# Shaping a nanobody against a DUF2790 protein

The target is a DUF2790 domain-containing protein from Gammaproteobacteria.

Target sequence: MSLRYLPGLSLLLAATAQAATPVPVYHYGMPVDVARVLQLSEPASDTCEVVLASMVYVDSAGRQHSLQYLKLARVCTDRG

Starting nanobody, numbered sequentially along its chain: QLQLQESGPGLVKPSETLSLTCTVSGGSVLKRSDSWGWIRQPPGKGLEWIGHINYRKSAKYNPSLENRVTISVDTSKNQFSLKLSSVTAADTAVYYCARSGPWKPLPTLLDYRGQGTLVTVSS

Co-folded model of the target and the binder:
Amino acid sequence: MSLRYLPGLSLLLAATAQAATPVPVYHYGMPVDVARVLQLSEPASDTCEVVLASMVYVDSAGRQHSLQYLKLARVCTDRG
Amino acid sequence: QLQLQESGPGLVKPSETLSLTCTVSGGSVLKRSDSWGWIRQPPGKGLEWIGHINYRKSAKYNPSLENRVTISVDTSKNQFSLKLSSVTAADTAVYYCARSGPWKPLPTLLDYRGQGTLVTVSS
């Protein structure tokens, strides 16, 4: 068994939580170009509340975006 | 451009009925694709859904409130309203009127477009 222990500063890699661009929250009238939806997700909720859901989509130029939006939690939802 | 404006008393006594009106401009309460509703935010808490109503005047309510809540539409004034009966201090919140529209990629999208109005339940 070869033991090559190198004490290093590699632990600093965990501190690279970096230039995260804020994900915009949809509001009425916002121009949004959605050519294809890749993913929809939302927080689980056992209570009837408004939740902040997320969409990942591709626009007509092929660029990927994320967008958040308010919706009723699934426990509340009826087709209206 | 669509605008929603809440109006009504900011102070309600316990056991009485909270009554609010939302005036819609730049849009119509009769639009078949839209639902119109109320949400509220108690101090320091998250947003709670109260209910919504569609163009057919079919209403849906939060089960925890449904025994006390009525949402109505006045199509001649392009308004919808909230009545919440038998209020207690727990009903103190900022109340918002809101639209839920059918923006195609986001089924169940909820807009809330009003500024909100604080309603305090206090003796």

Every structure and binding outcome here is predicted from a modeled interface rather than measured.

## CDR3 and its neighboring loops

Round 1. Would a nanobody with L106→N, L109→H, L110→V and D111→S, all in its CDR3 loop, bind less well than the starting design?

Result: Yes, it is predicted to bind less well. Two leucines turn polar, a third shrinks and a negative charge disappears. Losing hydrophobic surface may hurt, but neither design docks reliably enough to tell.

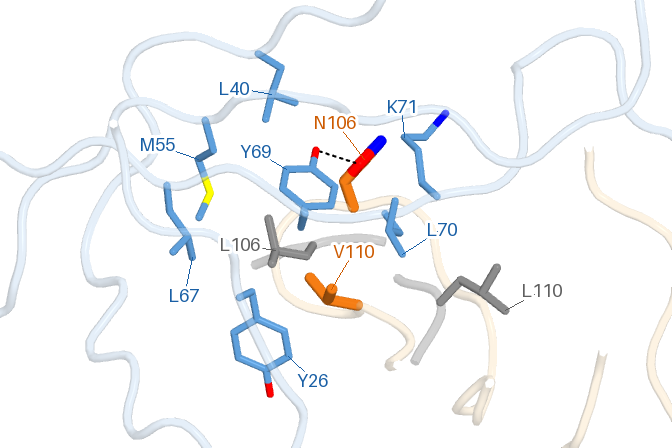
Binder substitutions L110→V and L106→N, with old side chains in gray, new ones in orange and target residues, including M55, Y69 and L70, in blue. Only one of the repeated predictions is pictured each time, with dashes for its possible hydrogen bonds; a bond that most other predictions lack is treated as absent in the text.

Round 2. Judge the CDR3 variant with R99→P, L110→D, D111→N and Y112→G: does binding drop?

Result: Yes, predicted binding drops. Proline restricts the backbone, glycine removes an aromatic ring, and aspartate puts a charge where leucine was. With no trustworthy pose, contacts cannot separate these effects.

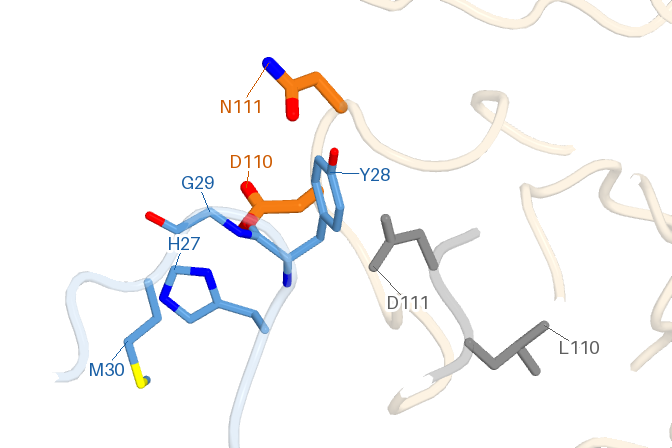
L110→D and D111→N near target H27, Y28 and M30, with the old binder laid onto the new pose.

Round 3. Would N54→R in CDR2, with L110→V, D111→P and Y112→F in CDR3, count as affinity maturation?

Result: No, the set erodes predicted affinity. The binder becomes more positive, loses a tyrosine hydroxyl and again has a smaller residue at 110. Where it sits on the target remains uncertain.

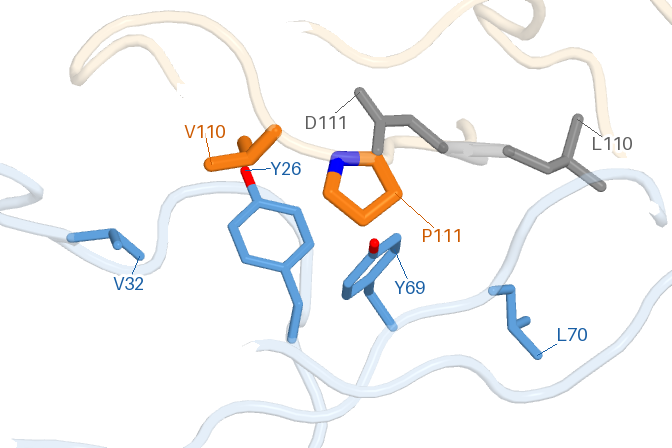
L110→V and D111→P near target Y26, Y69 and L70, with the old binder laid onto the new pose.

Round 4. Do S33→N in CDR1 and W103→I in CDR3 represent an improvement?

Result: No; modeled binding is neither better nor worse, so the starting design stays. Trading a large aromatic ring for a branched side chain shows no net cost in this pair, though neither binder has a settled position.

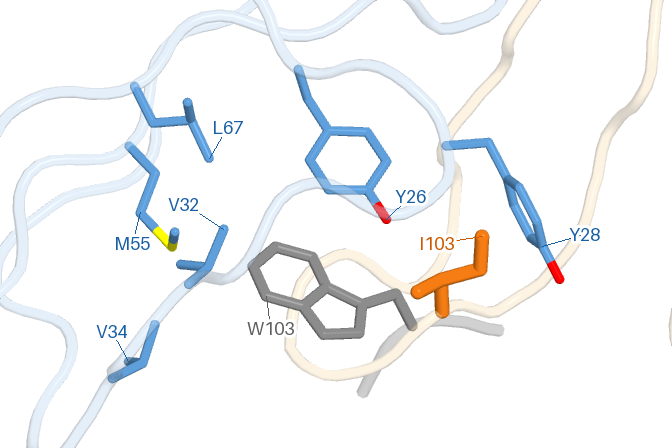
W103→I among target Y26, V32, M55 and L67.

Round 5. Do L110→F and D111→I in CDR3 strengthen binding?

Result: No, computed binding stays about the same. Adding a ring and replacing an acid makes the loop greasier, which is not enough to establish a clear binding mode.

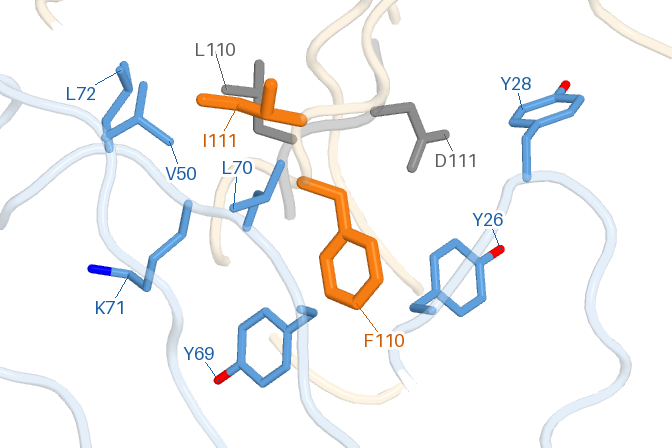
L110→F and D111→I beside target Y26, V50 and L70.

Round 6. Claim: L106→I with L110→I makes a better binder than the starting design. Agree or disagree?

Result: Disagree; the prediction is about equal. Isoleucine keeps leucine's size and hydrophobicity while branching closer to the backbone. These mild CDR3 changes leave the docking unresolved.

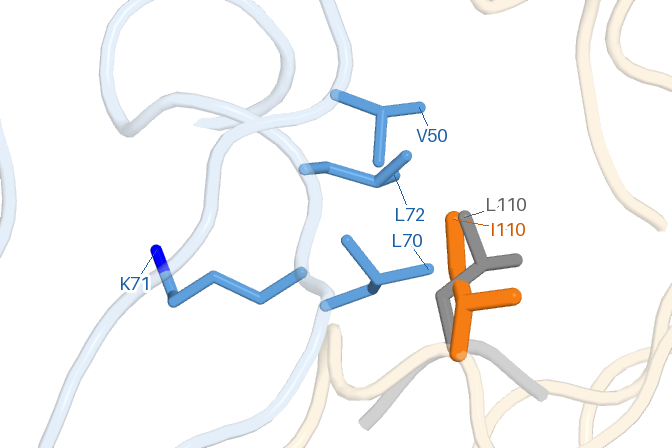
L110→I beside target V50, L70, K71 and L72.

## Around binder position 109

Round 7. Would K60→E in CDR2 with L109→E in CDR3 make the nanobody bind less well?

Result: Yes, it is expected to bind less well. Both substitutions make the binder more negative, and one removes a hydrophobic side chain. No dependable contacts show which matters.

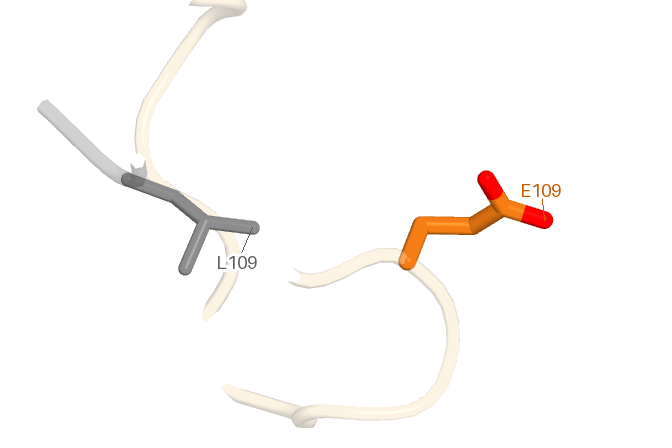
L109→E with the old binder laid onto the new pose and no target residue close enough to draw.

Round 8. Judge L109→D with D111→G: does binding drop?

Result: Yes, it drops in the model. CDR3 keeps its net charge, but an acid displaces leucine and glycine loosens the backbone. Position 109 may dislike acids, a tentative inference without a reliable pose.

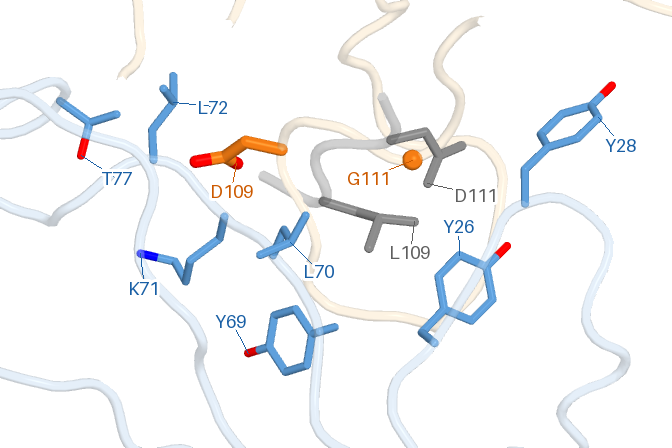
L109→D and D111→G near target Y26, Y28, Y69 and K71.

Round 9. Would L109→I with L110→N mature affinity?

Result: No, predicted affinity erodes. Polar asparagine is the larger chemical departure, but the two substitutions arrive together and the docking is still ambiguous. The starting nanobody remains the best design so far.

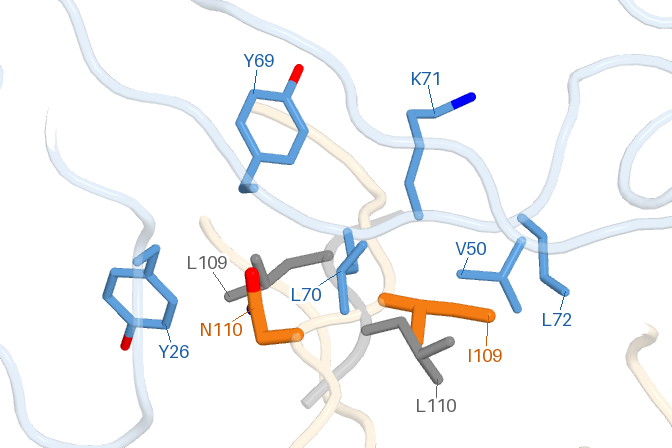
L110→N and L109→I near target V50, Y69, L70 and L72.

Round 10. Do P105→G and T108→D in CDR3 improve binding?

Result: Yes, a large predicted improvement, and both are carried forward. The nanobody now adopts a credible pose. Its D108 rests against target K71 and forms a salt bridge with it, while its G105 only grazes target V37 and L40.

The acid complements the lysine's positive charge, and replacing rigid proline with glycine may let the loop settle against the target's strands. Neither substitution is tested alone, so the gain belongs to the pair.

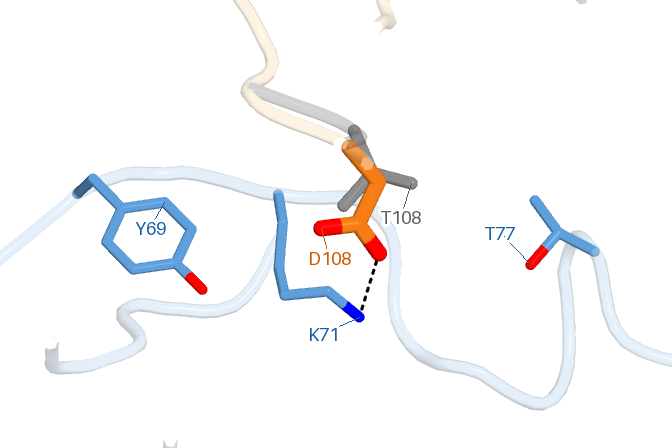
T108→D with target Y69, K71 and T77.

## The target strand around L70

Round 11. Do W103→Y and L110→S strengthen binding over the best design so far?

Result: No, predicted binding gets far weaker. Before the change, binder W103 lies against target Y26, V32 and L67. Binder L110 nestles against target V50, L70 and K71 and makes a backbone hydrogen bond with L70. A smaller ring and a small polar serine probably cover these largely hydrophobic patches poorly, and the defined pose is lost.

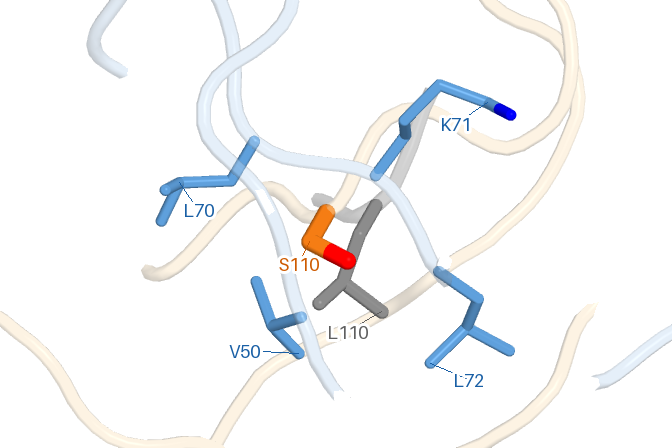
L110→S beside target V50, L70, K71 and L72.

Round 12. Claim: L106→I with L110→F beats the best design so far. Agree or disagree?

Result: Disagree; it is predicted to bind worse. Binder I106 still meets target M55 and Y69, while F110 keeps leucine's contacts and adds target L72. The framework also gains hydrogen bonds, from L47 to target V50 and from N62 to target C48.

However, packing is lost between binder D108 and target K71, and between binder R113 and target Y28. These mixed changes do not clearly explain the decline.

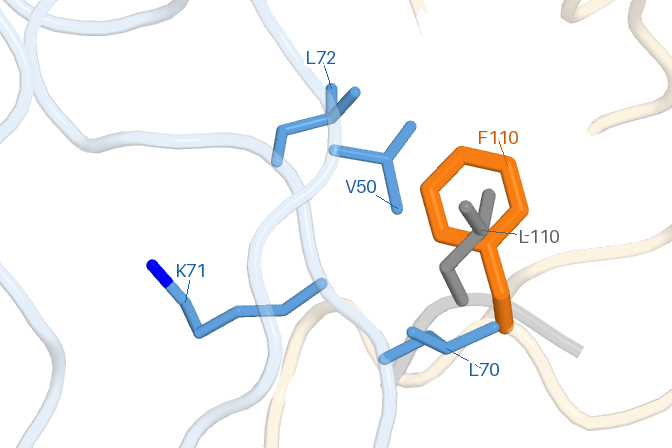
L110→F beside target V50, L70, K71 and L72.

Round 13. Would a variant with H52→Q and K60→R in CDR2, plus D108→P and L110→N in CDR3, bind less well?

Result: Yes, far less well in the prediction. Beforehand, binder H52 only brushes target L72, and binder K60 leans on target G80. In CDR3, proline cannot reproduce the salt bridge to target K71, and asparagine is a poor match for target V50 and L70. Any of the four could contribute to the variant's uncertain placement.

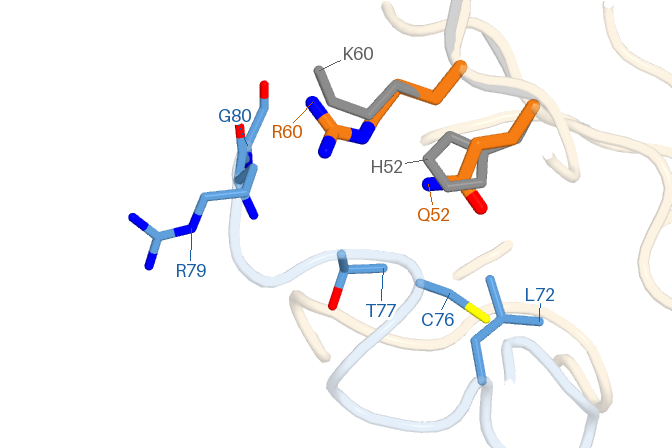
K60→R and H52→Q near target L72, C76 and G80, with the variant laid onto the earlier design's pose.

Round 14. Judge L106→Y, D108→Q, L110→W and Y112→I together: does binding drop?

Result: Yes, computed binding drops sharply, and no convincing pose remains. Bulky aromatics replace the leucines facing target M55 and V50, possibly crowding the interface. Glutamine removes the charge that pairs with target K71, and isoleucine replaces a ring resting on target L70.

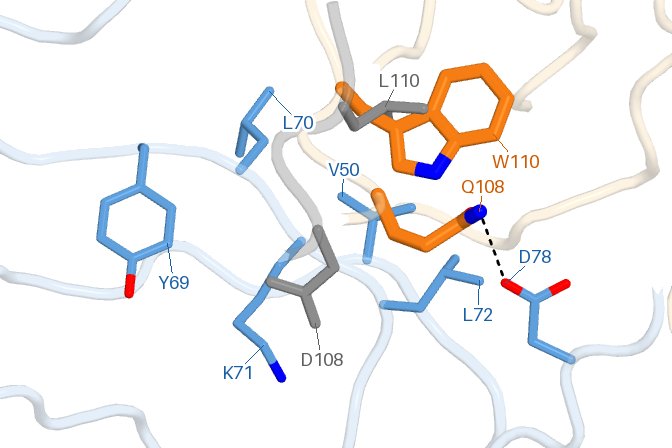
L110→W and D108→Q near target V50, L70, K71 and D78.

## CDR3 along target Y26, Y69 and L72

Round 15. Would D108→W with L109→Y be an affinity-maturing change?

Result: No, it severely erodes predicted affinity. Tryptophan gives up the salt bridge with target K71, while tyrosine enlarges the side chain lying against target Y26 and Y69. The binder no longer docks reliably, suggesting that this stretch handles two large rings poorly.

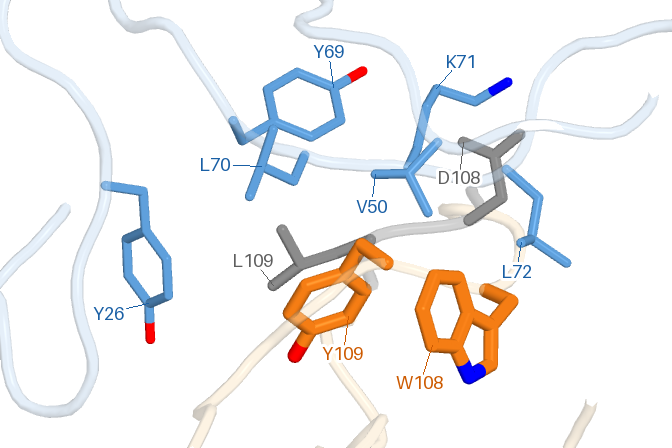
L109→Y and D108→W near target Y26, Y69, K71 and L72.

Round 16. Do S100→E and L109→I strengthen binding?

Result: Yes, they strengthen modeled binding, and both are kept. Binder S100 has no lasting contact, whereas the longer glutamate just reaches target L72. Binder I109 stays against target Y69 but lets go of Y26.

Elsewhere, framework L47 and N62 gain hydrogen bonds to target V50 and C48, while binder L106, D108 and R113 lose packing against target M55, K71 and Y28, respectively. Most of these shifts also occur in round 12, so they cannot alone explain the gain. L109→I also appears in round 9, a reminder that a rejected pair does not condemn both members.

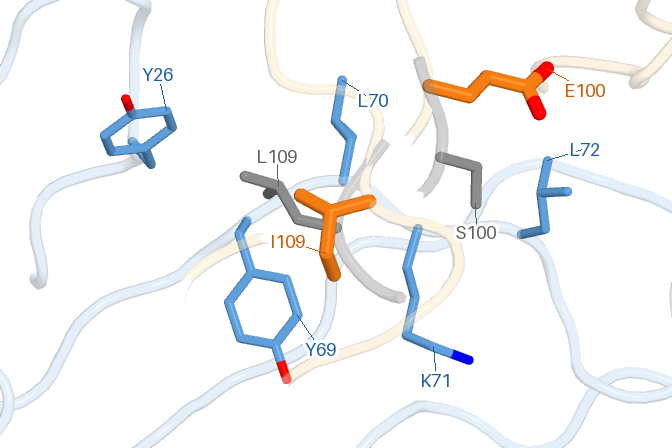
L109→I and S100→E near target Y26, Y69 and L72.

Round 17. Do G101→R, P102→S, W103→L and L110→I represent an improvement?

Result: Yes, a predicted improvement, and all four join the best design so far. Binder positions 101 and 102 make no persistent target contact before or after, so any effect may come through loop shape or charge. Binder L103 still touches target Y26, but gives up tryptophan's hydrogen bond to it and the contacts with target V32, M55 and L67.

Binder I110 keeps the backbone bond to target L70, with its packing narrowed to target V50 and L72. Meanwhile, binder E100 settles onto target L72 and binder L106 regains target M55. The loop may fit better overall, although no single substitution can be credited.

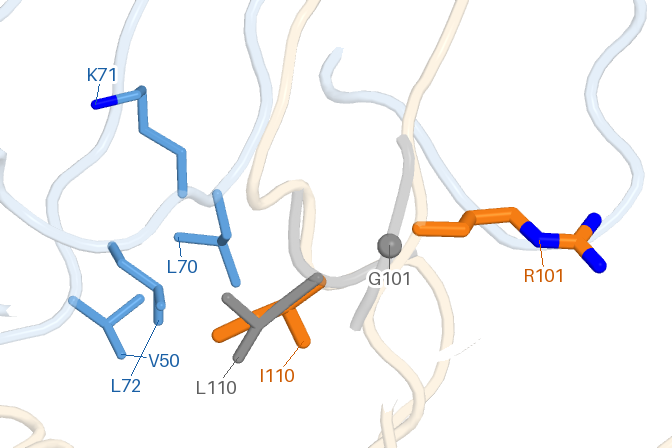
L110→I and G101→R with target V50, L70, K71 and L72.

Round 18. Claim: E100→L, L106→I, I109→D and I110→M make a better binder than the best design so far. Agree or disagree?

Result: Disagree; it is predicted to bind far worse. All four replace contacting residues: E100 meets target L72, L106 meets target L40, M55 and Y69, I109 meets target Y69, and I110 meets target V50 and L72. Afterward, the pose is uncertain. Burying an acid at 109 is a plausible cost, consistent with rounds 7 and 8, but the three reshaped side chains could matter too.

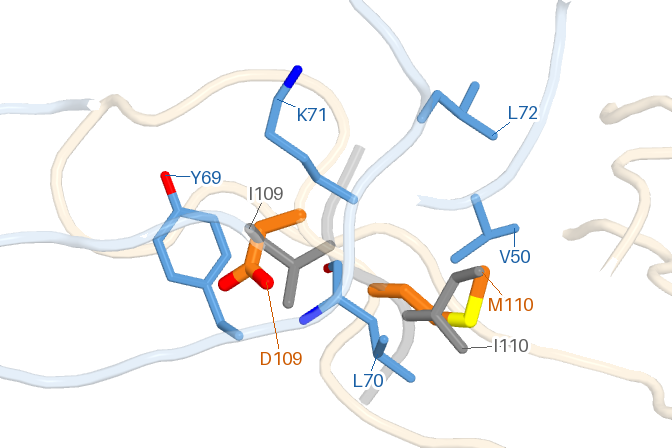
I110→M and I109→D near target V50, Y69, L70 and L72.

## The whole interface

The overall best design comes from round 17 and carries S100→E, G101→R, P102→S, W103→L, P105→G, T108→D, L109→I and L110→I. It is predicted to bind far better than the start, with moderate confidence in its interface.

Final sequence: QLQLQESGPGLVKPSETLSLTCTVSGGSVLKRSDSWGWIRQPPGKGLEWIGHINYRKSAKYNPSLENRVTISVDTSKNQFSLKLSSVTAADTAVYYCARERSLKGLPDIIDYRGQGTLVTVSS

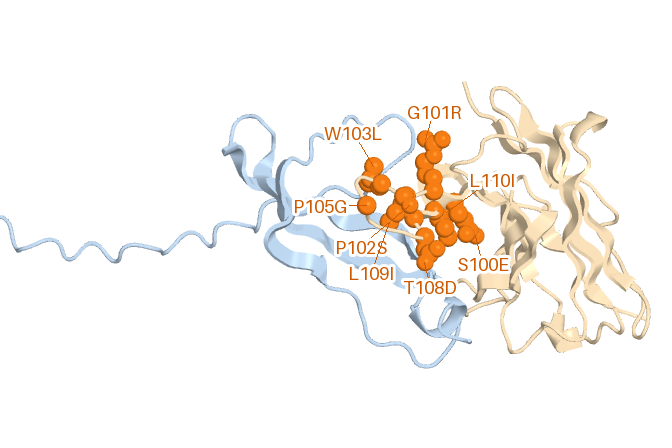
The final complex, with the target in pale blue, the binder in pale orange and side chains that differ from the start as orange spheres.

The predictions favor a CDR3 that pairs with a target strand, through backbone hydrogen bonds from binder 108 to target L72 and from binder 110 to target L70. Around these bonds they favor medium-sized aliphatic side chains: L106 against target L40, M55 and Y69, I109 against target Y69, I110 against target V50 and L72, and L103 against target Y26. Glycine at 105 and aspartate at 108 are favored together, although the salt bridge to target K71 is not among the final contacts.

Support comes from binder E100 on target L72, K104 on target V34, D111 on target Y26, and L2 and Y112 on target Y28. Framework L47, W49, N62 and P63 engage the region around target C48 and V50.

The predictions disfavor combinations that put an acid at binder 109, a small polar residue at 110, or bulky rings at 106 and 108 to 110, as well as those that replace D108. Every round changes several residues, so these are trends across combinations rather than rules for single positions.